The target is the Tctex-type dynein light chain from Pythiaceae.

Target sequence: MPHNTKDFDFPLLKSDVTQIVQETVLSTLEGNAYDHKKVNDWTTTVAASCVDDLQKLSMNFKYIVTCFVRQRKGAGLELHSSSYWDEKTDGACIVSWENPTMSVVVSVYGIAITSSS

Starting nanobody, numbered sequentially along the chain: QVQLVESGGGLVQPGGSLRLSCAASGSSVSILYIGWYRQAPGEQRESVASMGPRGLIYYADSVKGRFTISRDNAKNTVALQMNSLKPEDTAVYYCHAVELRPDYLEYYWGQGTQVTVSS

Here is the predicted structure of the unmutated complex.
Amino acid sequence: MPHNTKDFDFPLLKSDVTQIVQETVLSTLEGNAYDHKKVNDWTTTVAASCVDDLQKLSMNFKYIVTCFVRQRKGAGLELHSSSYWDEKTDGACIVSWENPTMSVVVSVYGIAITSSS
Amino acid sequence: QVQLVESGGGLVQPGGSLRLSCAASGSSVSILYIGWYRQAPGEQRESVASMGPRGLIYYADSVKGRFTISRDNAKNTVALQMNSLKPEDTAVYYCHAVELRPDYLEYYWGQGTQVTVSS
């Protein structure tokens, strides 16, 4: 039985997804300076916590979350992704954050769990 | 523009309790990432407890089980209940808030309230 098609439209969740990511990044990283001994734990925690909260937000999508943390030493970074998916239902939400010692990019991809596309 | 005003600091004996309050204006505590930092003399400011609009709560390891953060949307306040206080909890406590904007975060600080735990 088909559900409401709005329930399978990831772009409609972008505001909620952005807030989940922002809140998770703040709770994990805001008070910390870059620390090479801890950064693996931080990126793992951010990505895992985001996936857990996204499942609670909606079970209608498969999620991929990536978390990049870079020490701020002046080096440039350019990130890009390309997708072959259903542009009507699938999407991405990219959230940047930084403090004096590090730059963070969290990317969330949502793929609708449907028989279409 | 968000403004934050702390209250409730003071002098207390070890093992005692205090309740800090932070009154917000210019935005609702229900949509802010809001909480408490502290700074002891000669030390860096550290996060103590915080609460986000989705209800995620953070506590520093040193205060888990002793401190409780809560918010009152009707009064537009956030409180920090501090129990079993220790001399090492002595610090200036700052209310801290972050407006979560789609394209950026905006940070706000209160002026601070002194908490002293004397042995």
């Amino acid at each position: 039985m088909p559900h409401n098609t709005k329930d399978f439209d990831f772009p409609l969740l972008k505001s909620d997804v952005t807030q989940i990511v922002q809140e998770t990044v703040l709770s994990t990283l805001e008070g910390n300076a870059y620390d090479h001994k801890k950064v693996n734990d931080w990126t793992t925690t951010v990505a895992a916590s985001c996936v857990d909260d996204l499942q609670k937000l909606s079970m209608n999508f498969k999620y991929i979350v990536t978390c990049f943390v870079r020490q701020r030493k002046g080096a440039g970074l350019e990130l890009h992704s390309s997708s072959y998916w259903d542009e009507k239902t699938d999407g991405a939400c990219i959230v940047s954050w930084e403090n004096p010692t590090m730059s963070v990019v969290v990317s969330v991809y949502g793929i609708a769990i449907t028989s279409s596309s | 523009q968000v403004q934050l005003v702390e209250s409730g600091g003071g002098l207390v004996q070890p093992g005692g309790s205090l309740r800090l309050s932070c009154a917000a204006s210019g935005s609702s505590v229900s949509i802010l990432y809001i909480g408490w930092y502290r700074q002891a003399p000669g030390e860096q400011r550290e996060s103590v407890a915080s609460m986000g609009p989705r209800g995620l709560i953070y506590y520093a390891d040193s205060v888990k089980g002793r401190f409780t953060i809560s918010r009152d949307n009707a009064k537009n306040t956030v409180a920090l209940q501090m129990n079993s206080l220790k001399p090492e909890d002595t610090a200036v406590y700052y209310c801290h808030a972050v407006e979560l904007r789609p394209d950026y975060l905006e940070y706000y600080w209160g002026q601070g309230t002194q908490v002293t735990v004397s042995s």

Nothing here has been measured: every structure and every effect on binding is a computed prediction.

If I had to sum up the prediction for Y33M+V98L+L100I+R101Q, it'd be much worse than the starting sequence. The model cannot place this variant reliably. In the parent sequence, the binder's Tyr33, Val98 and Leu100 lie along a target helix running through Gln19, Gln22, Glu23, Leu26 and Ser27, and the backbone of its Arg101 hydrogen-bonds to Gln22. With all of them altered together, no single change can be blamed.

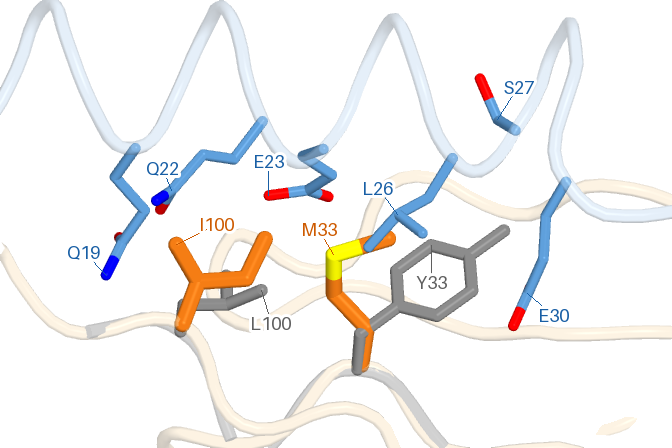
Y33M and L100I on the parent's pose near target Gln19, Glu23 and Leu26, with old side chains gray, new ones orange and target residues blue. Dashes in these pictures mark polar contacts in a single prediction; the text follows the consensus of the predictions, so the two can differ.

With G52L+R54N+V98I+L100Y, predicted binding weakens sharply, and again no dependable complex emerges. The binder's Arg54 normally rests against target Ile20 and Glu23. Asparagine gives up its reach and positive charge, while leucine adds bulk where Gly52 just grazes Glu23. Either could plausibly disturb the fit.

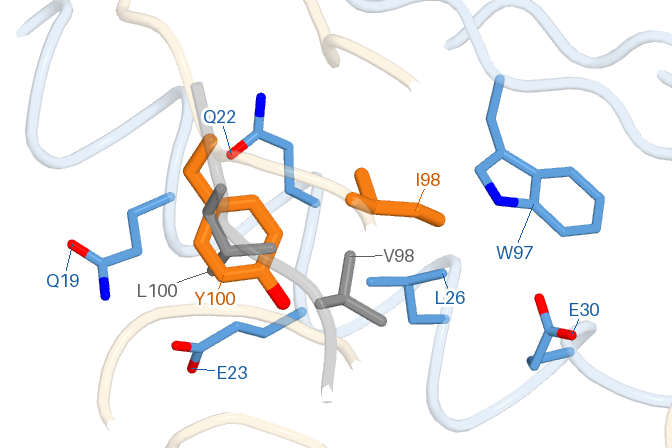
L100Y and V98I near target Gln19, Gln22 and Leu26.

Think of Y33L+V98I as a downgrade to predicted binding. The binder's Leu33 keeps the tyrosine's contacts with target Glu23 and Leu26 but misses Ser27, while Ile98 extends from Leu26 to Glu30. Elsewhere, binder Tyr58 picks up Ser27, Pro53 leaves Gln19, and His96 loses its hydrogen bond to Glu30. Those losses may outweigh the gains, and the starting sequence remains the parent.

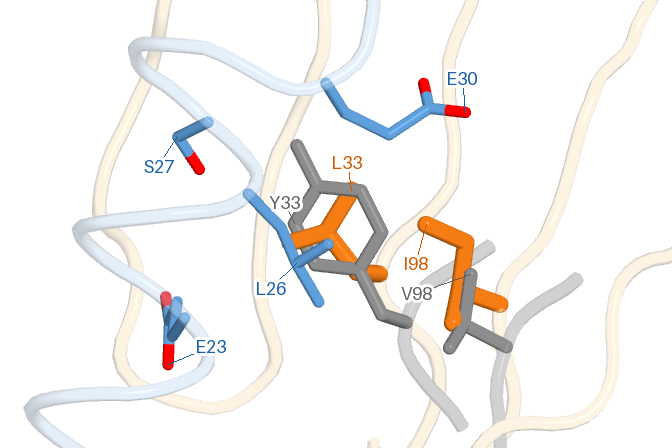
Y33L and V98I beside target Glu23, Leu26, Ser27 and Glu30.

Summed up briefly, P53S+L56N+V98Y+L100H is predicted to be far worse, with no trustworthy binding geometry. The replaced binder residues are all nonpolar and touch target Gln19, Gln22, Glu23 or Leu26. Their replacements all carry polar groups, which are costly to bury without a partner, though that explanation is only an inference.

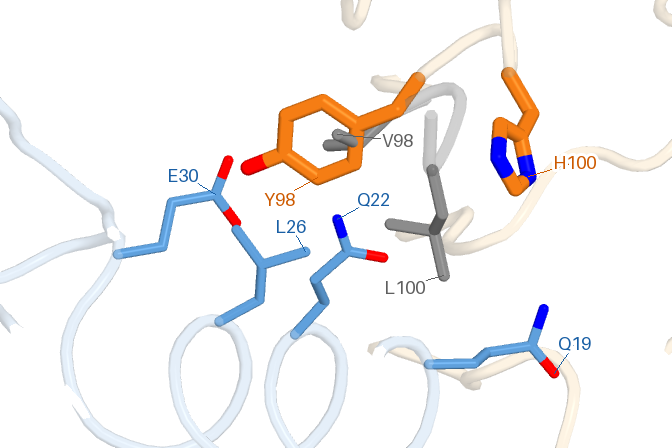
L100H and V98Y on the parent's pose, near target Gln19, Gln22 and Leu26.

With P53R+L56R+Y58K+V98I, predicted binding improves. In the binder's CDR2 loop, Pro53 merely rested on target Gln19, whereas Arg53 hydrogen-bonds to it and also makes a backbone hydrogen bond to Glu23. Arg56 trades the leucine's Glu23 contacts for Ser27. Tyr58 only brushed Ser27, but Lys58 hydrogen-bonds to the target backbone at Thr28 and Glu30.

In CDR3, Ile98 spans target Leu26 and Glu30, and in CDR1 the unchanged Leu32 now settles against Gln22, Glu23 and Leu26. Binder Leu100 and Arg101 let go of Gln22. Long, positive hydrogen-bond donors plausibly suit this polar, acidic surface, but the credit belongs to the whole set, which is carried forward as the new parent sequence.

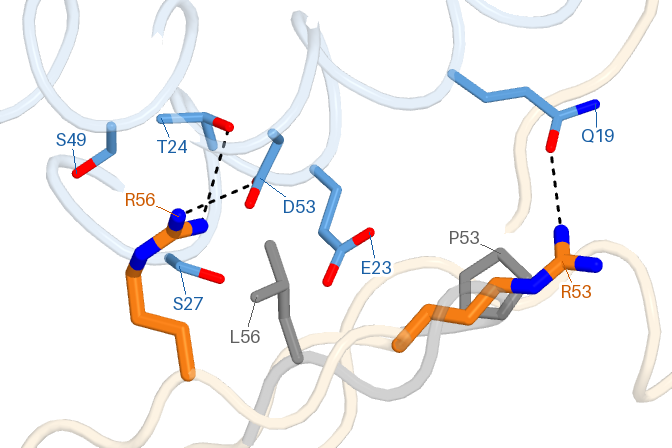
L56R and P53R among target Gln19, Glu23, Ser27 and Ser49.

Think of R53Y+Y107H as roughly neutral for predicted binding. The binder's Tyr53 lies against target Gln19 and Glu23 without the arginine's hydrogen bonds, and His107 gives up the bond to Trp97, only skimming Glu30. Binder Arg54 also loses its salt bridge to Glu23. Added packing by Lys58 on target Thr28 and His96 on Glu30 may compensate, but the contacts do not fully explain the tie. The parent stays.

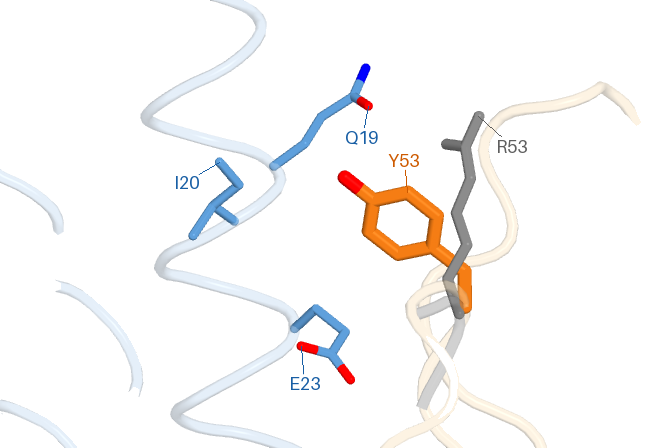
R53Y beside target Gln19, Ile20 and Glu23.

My summary of Y33F+G52F would be far worse, as predicted, with no settled placement on the target. The binder's Tyr33, which covers target Leu26, Ser27 and Glu30, loses only its hydroxyl. Gly52, close to Glu23 and Ser27, gains a whole ring. Crowding is a reasonable suspicion, although neither change is tested alone.

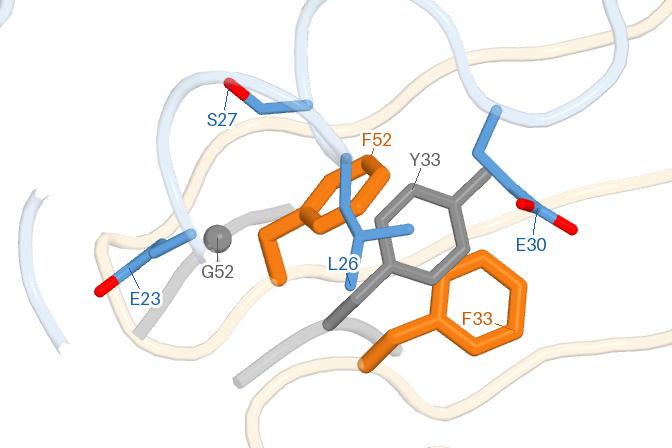
Y33F and G52F near target Glu23, Leu26, Ser27 and Glu30.

With L32N+I98F, modelled binding falls steeply and the complex becomes uncertain. Both binder positions contact target Leu26 in the parent. Asparagine offers that greasy side chain a polar amide, and phenylalanine may be too broad for the place isoleucine fills between Leu26 and Glu30.

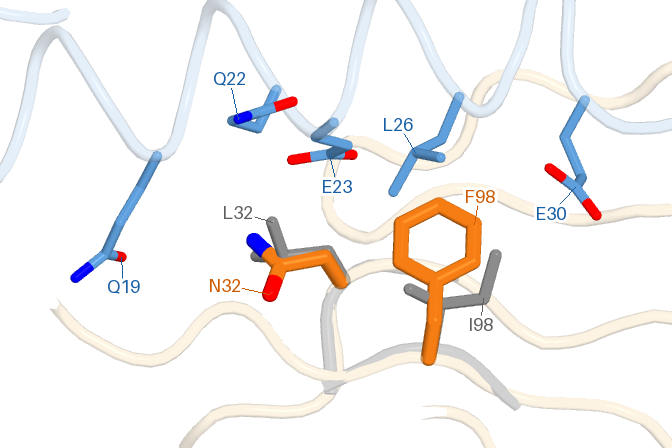
L32N and I98F on the parent's pose, around target Gln22, Leu26 and Glu30.

Count L32N+Y33T+R56N+L100T as a large predicted downgrade. No reliable arrangement is found. These binder positions line the target helix from Gln19 to Ser27, and the replacements are all small and polar, so they probably leave much of it uncovered.

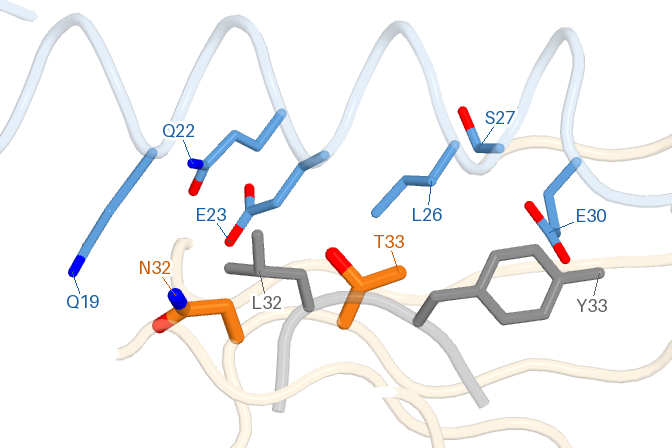
L32N and Y33T along target Gln22, Glu23, Leu26 and Ser27.

If I had to sum up Y33F+R54Y+L100F+L105I, the forecast would be much worse, with the binder's position unresolved. Tyrosine cannot reproduce the salt bridge from binder Arg54 to target Glu23. The other changes reshape side chains that meet target Gln19, Gln22 and Leu26, so the lost charge is only one candidate.

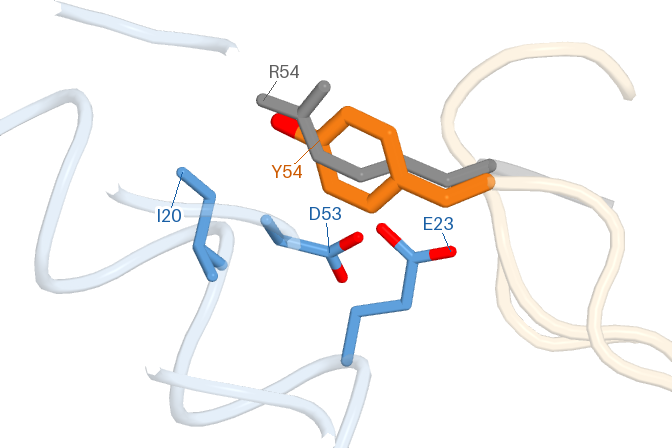
R54Y on the parent's pose, near target Ile20, Glu23 and Asp53.

With Y33L+I34M, binding is predicted to improve. The binder's Leu33 covers target Leu26, Ser27 and Glu30 just as tyrosine did, and position 34 makes no lasting target contact as either residue. Binder Lys58 gains packing against target Thr28, while Arg53 loses its packing against Glu23.

These small shifts do not explain the gain well, and Met34 might act indirectly through the nanobody's own structure. Y33L was also part of an earlier losing variant, so its value may depend on the surrounding sequence. Both changes join the parent.

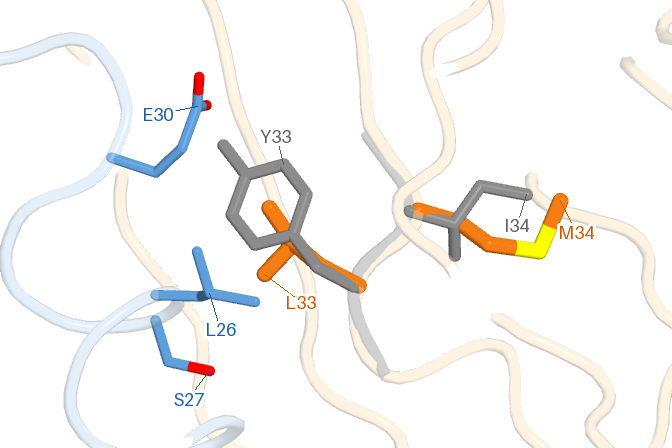
Y33L and I34M, with target Leu26, Ser27 and Glu30.

Think of L33M+L100G as a step down in expected binding. The binder's Met33 keeps target Leu26 and Ser27 but misses Glu30, and Gly100 has no side chain to lay against Gln19. Binder Leu32 picks up Gln19 and Arg101 regains its backbone bond to Gln22, while Lys58 slips off Thr28. The rearrangement apparently does not repay the lost packing.

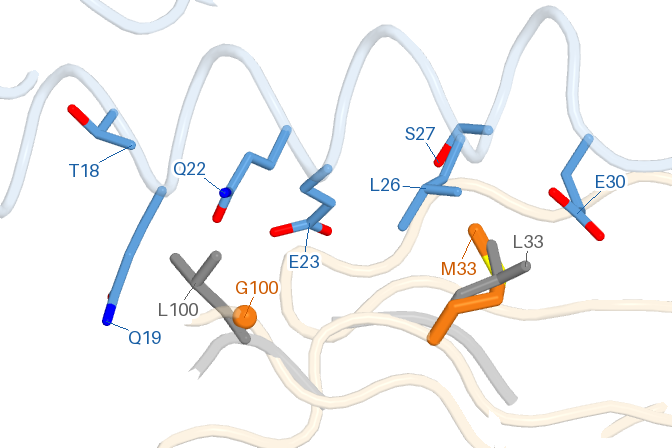
L33M and L100G near target Gln19, Gln22, Leu26 and Glu30.

In short, S30K+L32T is predicted to be far worse, and yields no credible docking. The binder's Ser30 has no stable target contact, whereas Leu32 touches Gln22, Glu23 and Leu26. That makes the shorter, more polar threonine the likelier cause, though the lysine cannot be cleared.

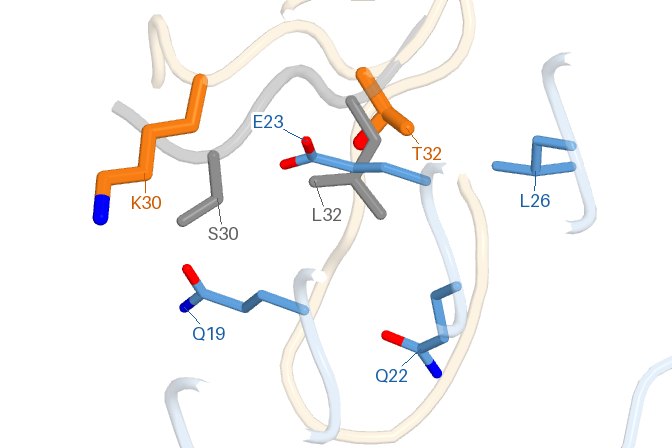
L32T and S30K near target Gln22, Glu23 and Leu26.

With S30D+L33S+G52H+I98S, predicted binding drops heavily, leaving no well-defined complex. Serines at binder positions 33 and 98 remove much of the hydrocarbon that covers target Leu26 and Glu30. Histidine also puts a ring where Gly52 sits near the helix, so both gaps and crowding are possible.

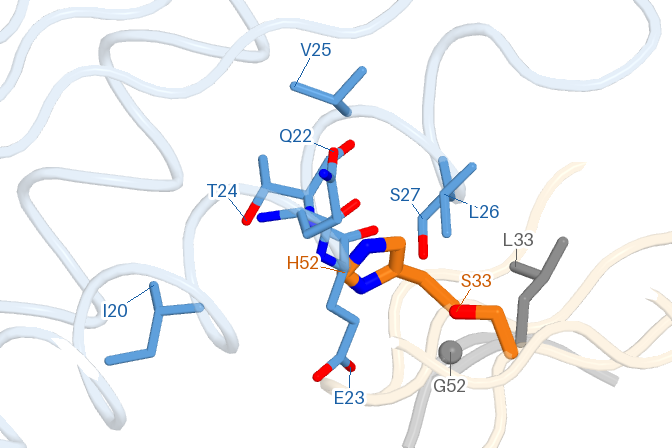
L33S and G52H on the parent's pose, beside target Glu23, Leu26 and Ser27.

Read G52K+R54G+R56I+K58Y as a major downgrade in the prediction, which cannot settle on a binding mode. The variant strips CDR2 of the side chains that reach target Ile20 and Glu23 (Arg54), Ser27 and Ser49 (Arg56), and Thr28 and Glu30 (Lys58). A lysine at binder position 52 does not rescue it, suggesting that the placement of a charge matters.

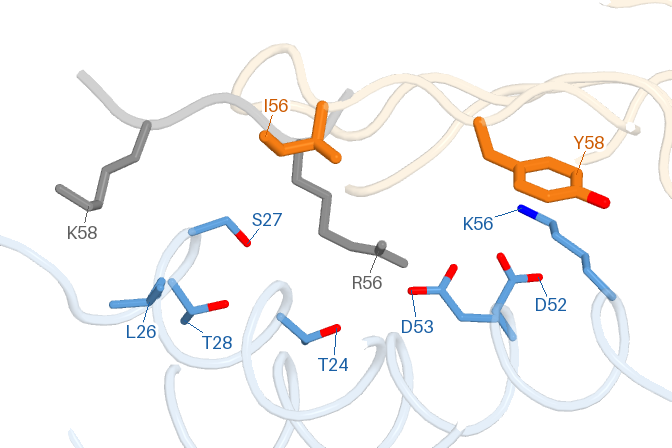
R56I and K58Y near target Ser27, Thr28 and Asp53.

If I had to sum up R53L+L105Y, it'd be much worse in the model, despite some attractive new contacts. The binder's Tyr105 keeps target Leu26, hydrogen-bonds to Gln22 and reaches Trp97, and Arg54 gains a salt bridge to Asp16. However, Leu53 loses the arginine's hydrogen bonds and scarcely meets Gln19 or Glu23. Binder Leu33 and Lys58 also release Glu30.

Tyrosine at position 53 was tolerated without those hydrogen bonds, so their loss alone is an unlikely explanation. Weaker packing there and a looser hold around Glu30 fit the evidence better.

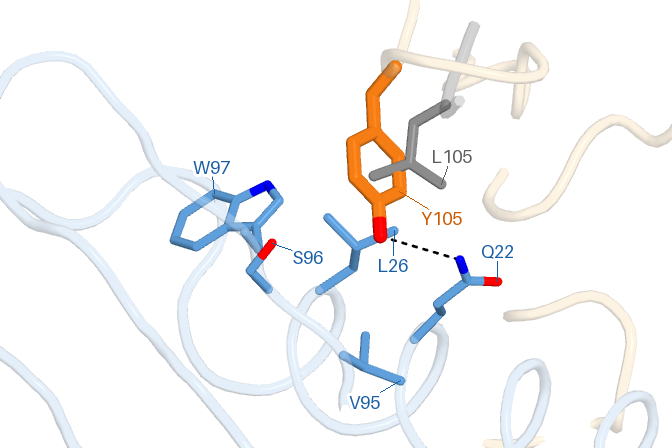
L105Y among target Gln22, Leu26 and Trp97.

With S50H+R56T, expected binding weakens greatly. The binder's His50 reaches target Glu30, which serine did not, and Thr56 keeps Ser27 but loses the arginine's hydrogen bond to Ser49. Binder Arg53 gains a salt bridge to Glu23, yet Leu32 comes away from Gln22 and Leu26, and Leu33 from Ser27. The new charge pair seems a poor exchange for that coverage of the helix.

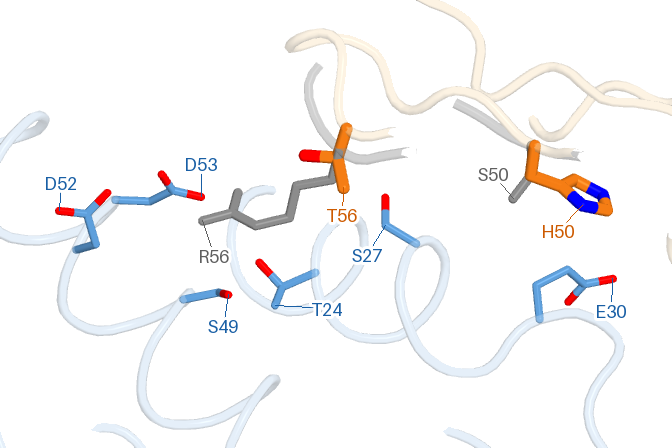
R56T and S50H near target Ser27, Glu30 and Ser49.

Think of S30G+L32Y+G55S+L100I as a severe downgrade to modelled binding, with no convincing fit. A tyrosine ring may overfill the place of binder Leu32 against target Gln22, Glu23 and Leu26. The glycine changes could also alter the loop shapes, and isoleucine reshapes the contact with target Gln19, so the cause stays open.

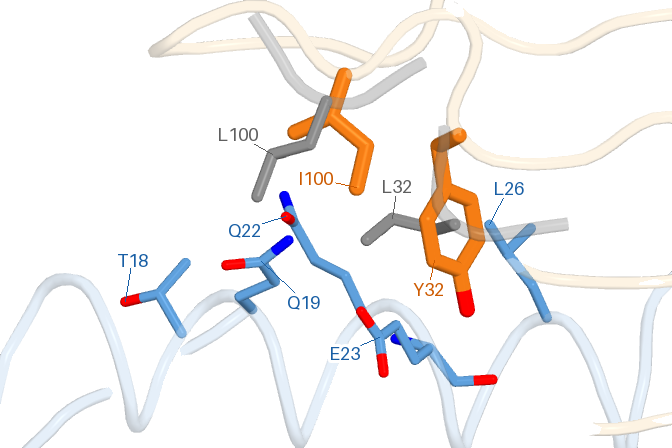
L32Y and L100I near target Gln19, Gln22, Glu23 and Leu26.

Put briefly, G55R+Y107D is predicted to be far worse, and its complex cannot be modelled with confidence. Aspartate removes the binder tyrosine that hydrogen-bonds to target Trp97 and brings negative charge near Glu30. Since a variant with His107 held steady without that bond, charge repulsion or the loss of binder Gly55, beside target Glu23, is the more plausible cause.

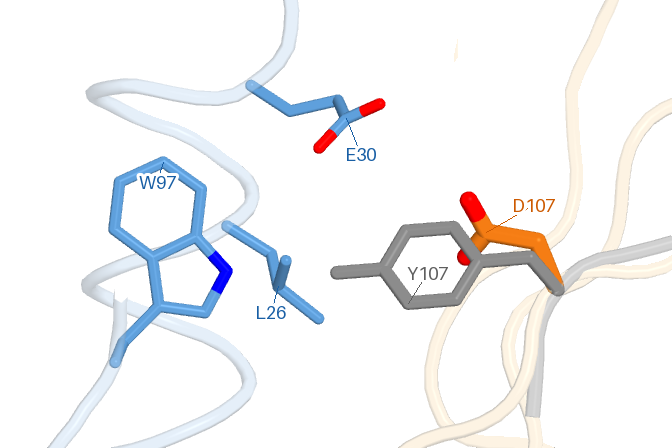
Y107D near target Leu26, Glu30 and Trp97.

The best design overall carries Y33L+I34M+P53R+L56R+Y58K+V98I. It is predicted to bind better than the starting nanobody, with moderate confidence in the modelled interface.

Final sequence: QVQLVESGGGLVQPGGSLRLSCAASGSSVSILLMGWYRQAPGEQRESVASMGRRGRIKYADSVKGRFTISRDNAKNTVALQMNSLKPEDTAVYYCHAIELRPDYLEYYWGQGTQVTVSS

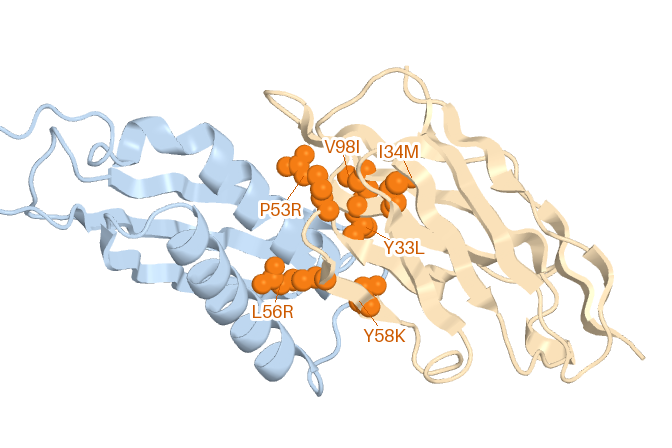
The final complex, with the target pale blue, the binder pale orange and side chains that differ from the start as orange spheres.

The predictions favor a binder that covers the target helix from Gln19 to Thr28 and holds on to Glu30 in the following loop. At the center, target Leu26 is best served by medium-sized aliphatic side chains: binder Leu32, Leu33, Ile98 and Leu105, with Leu100 further along at Gln19.

Around that patch, they favor long, positive hydrogen-bond donors in CDR2. Binder Arg53 and Arg54 engage target Gln19 and Glu23, Arg56 reaches Ser27 and Ser49, and Lys58 meets Thr28 and the Glu30 backbone. Binder Tyr37 hydrogen-bonds to target Glu30 and Tyr107 to Trp97, although histidine at 107, paired with tyrosine at 53, is tolerated.

They disfavor small polar residues or new aromatic rings at binder positions 32 and 98, side chains in place of Gly52 or Gly55, shorter replacements for Arg54 or Arg56, and an acid near target Glu30. Because every variant combines changes, these preferences are inferences about patterns, and none is established for a single residue.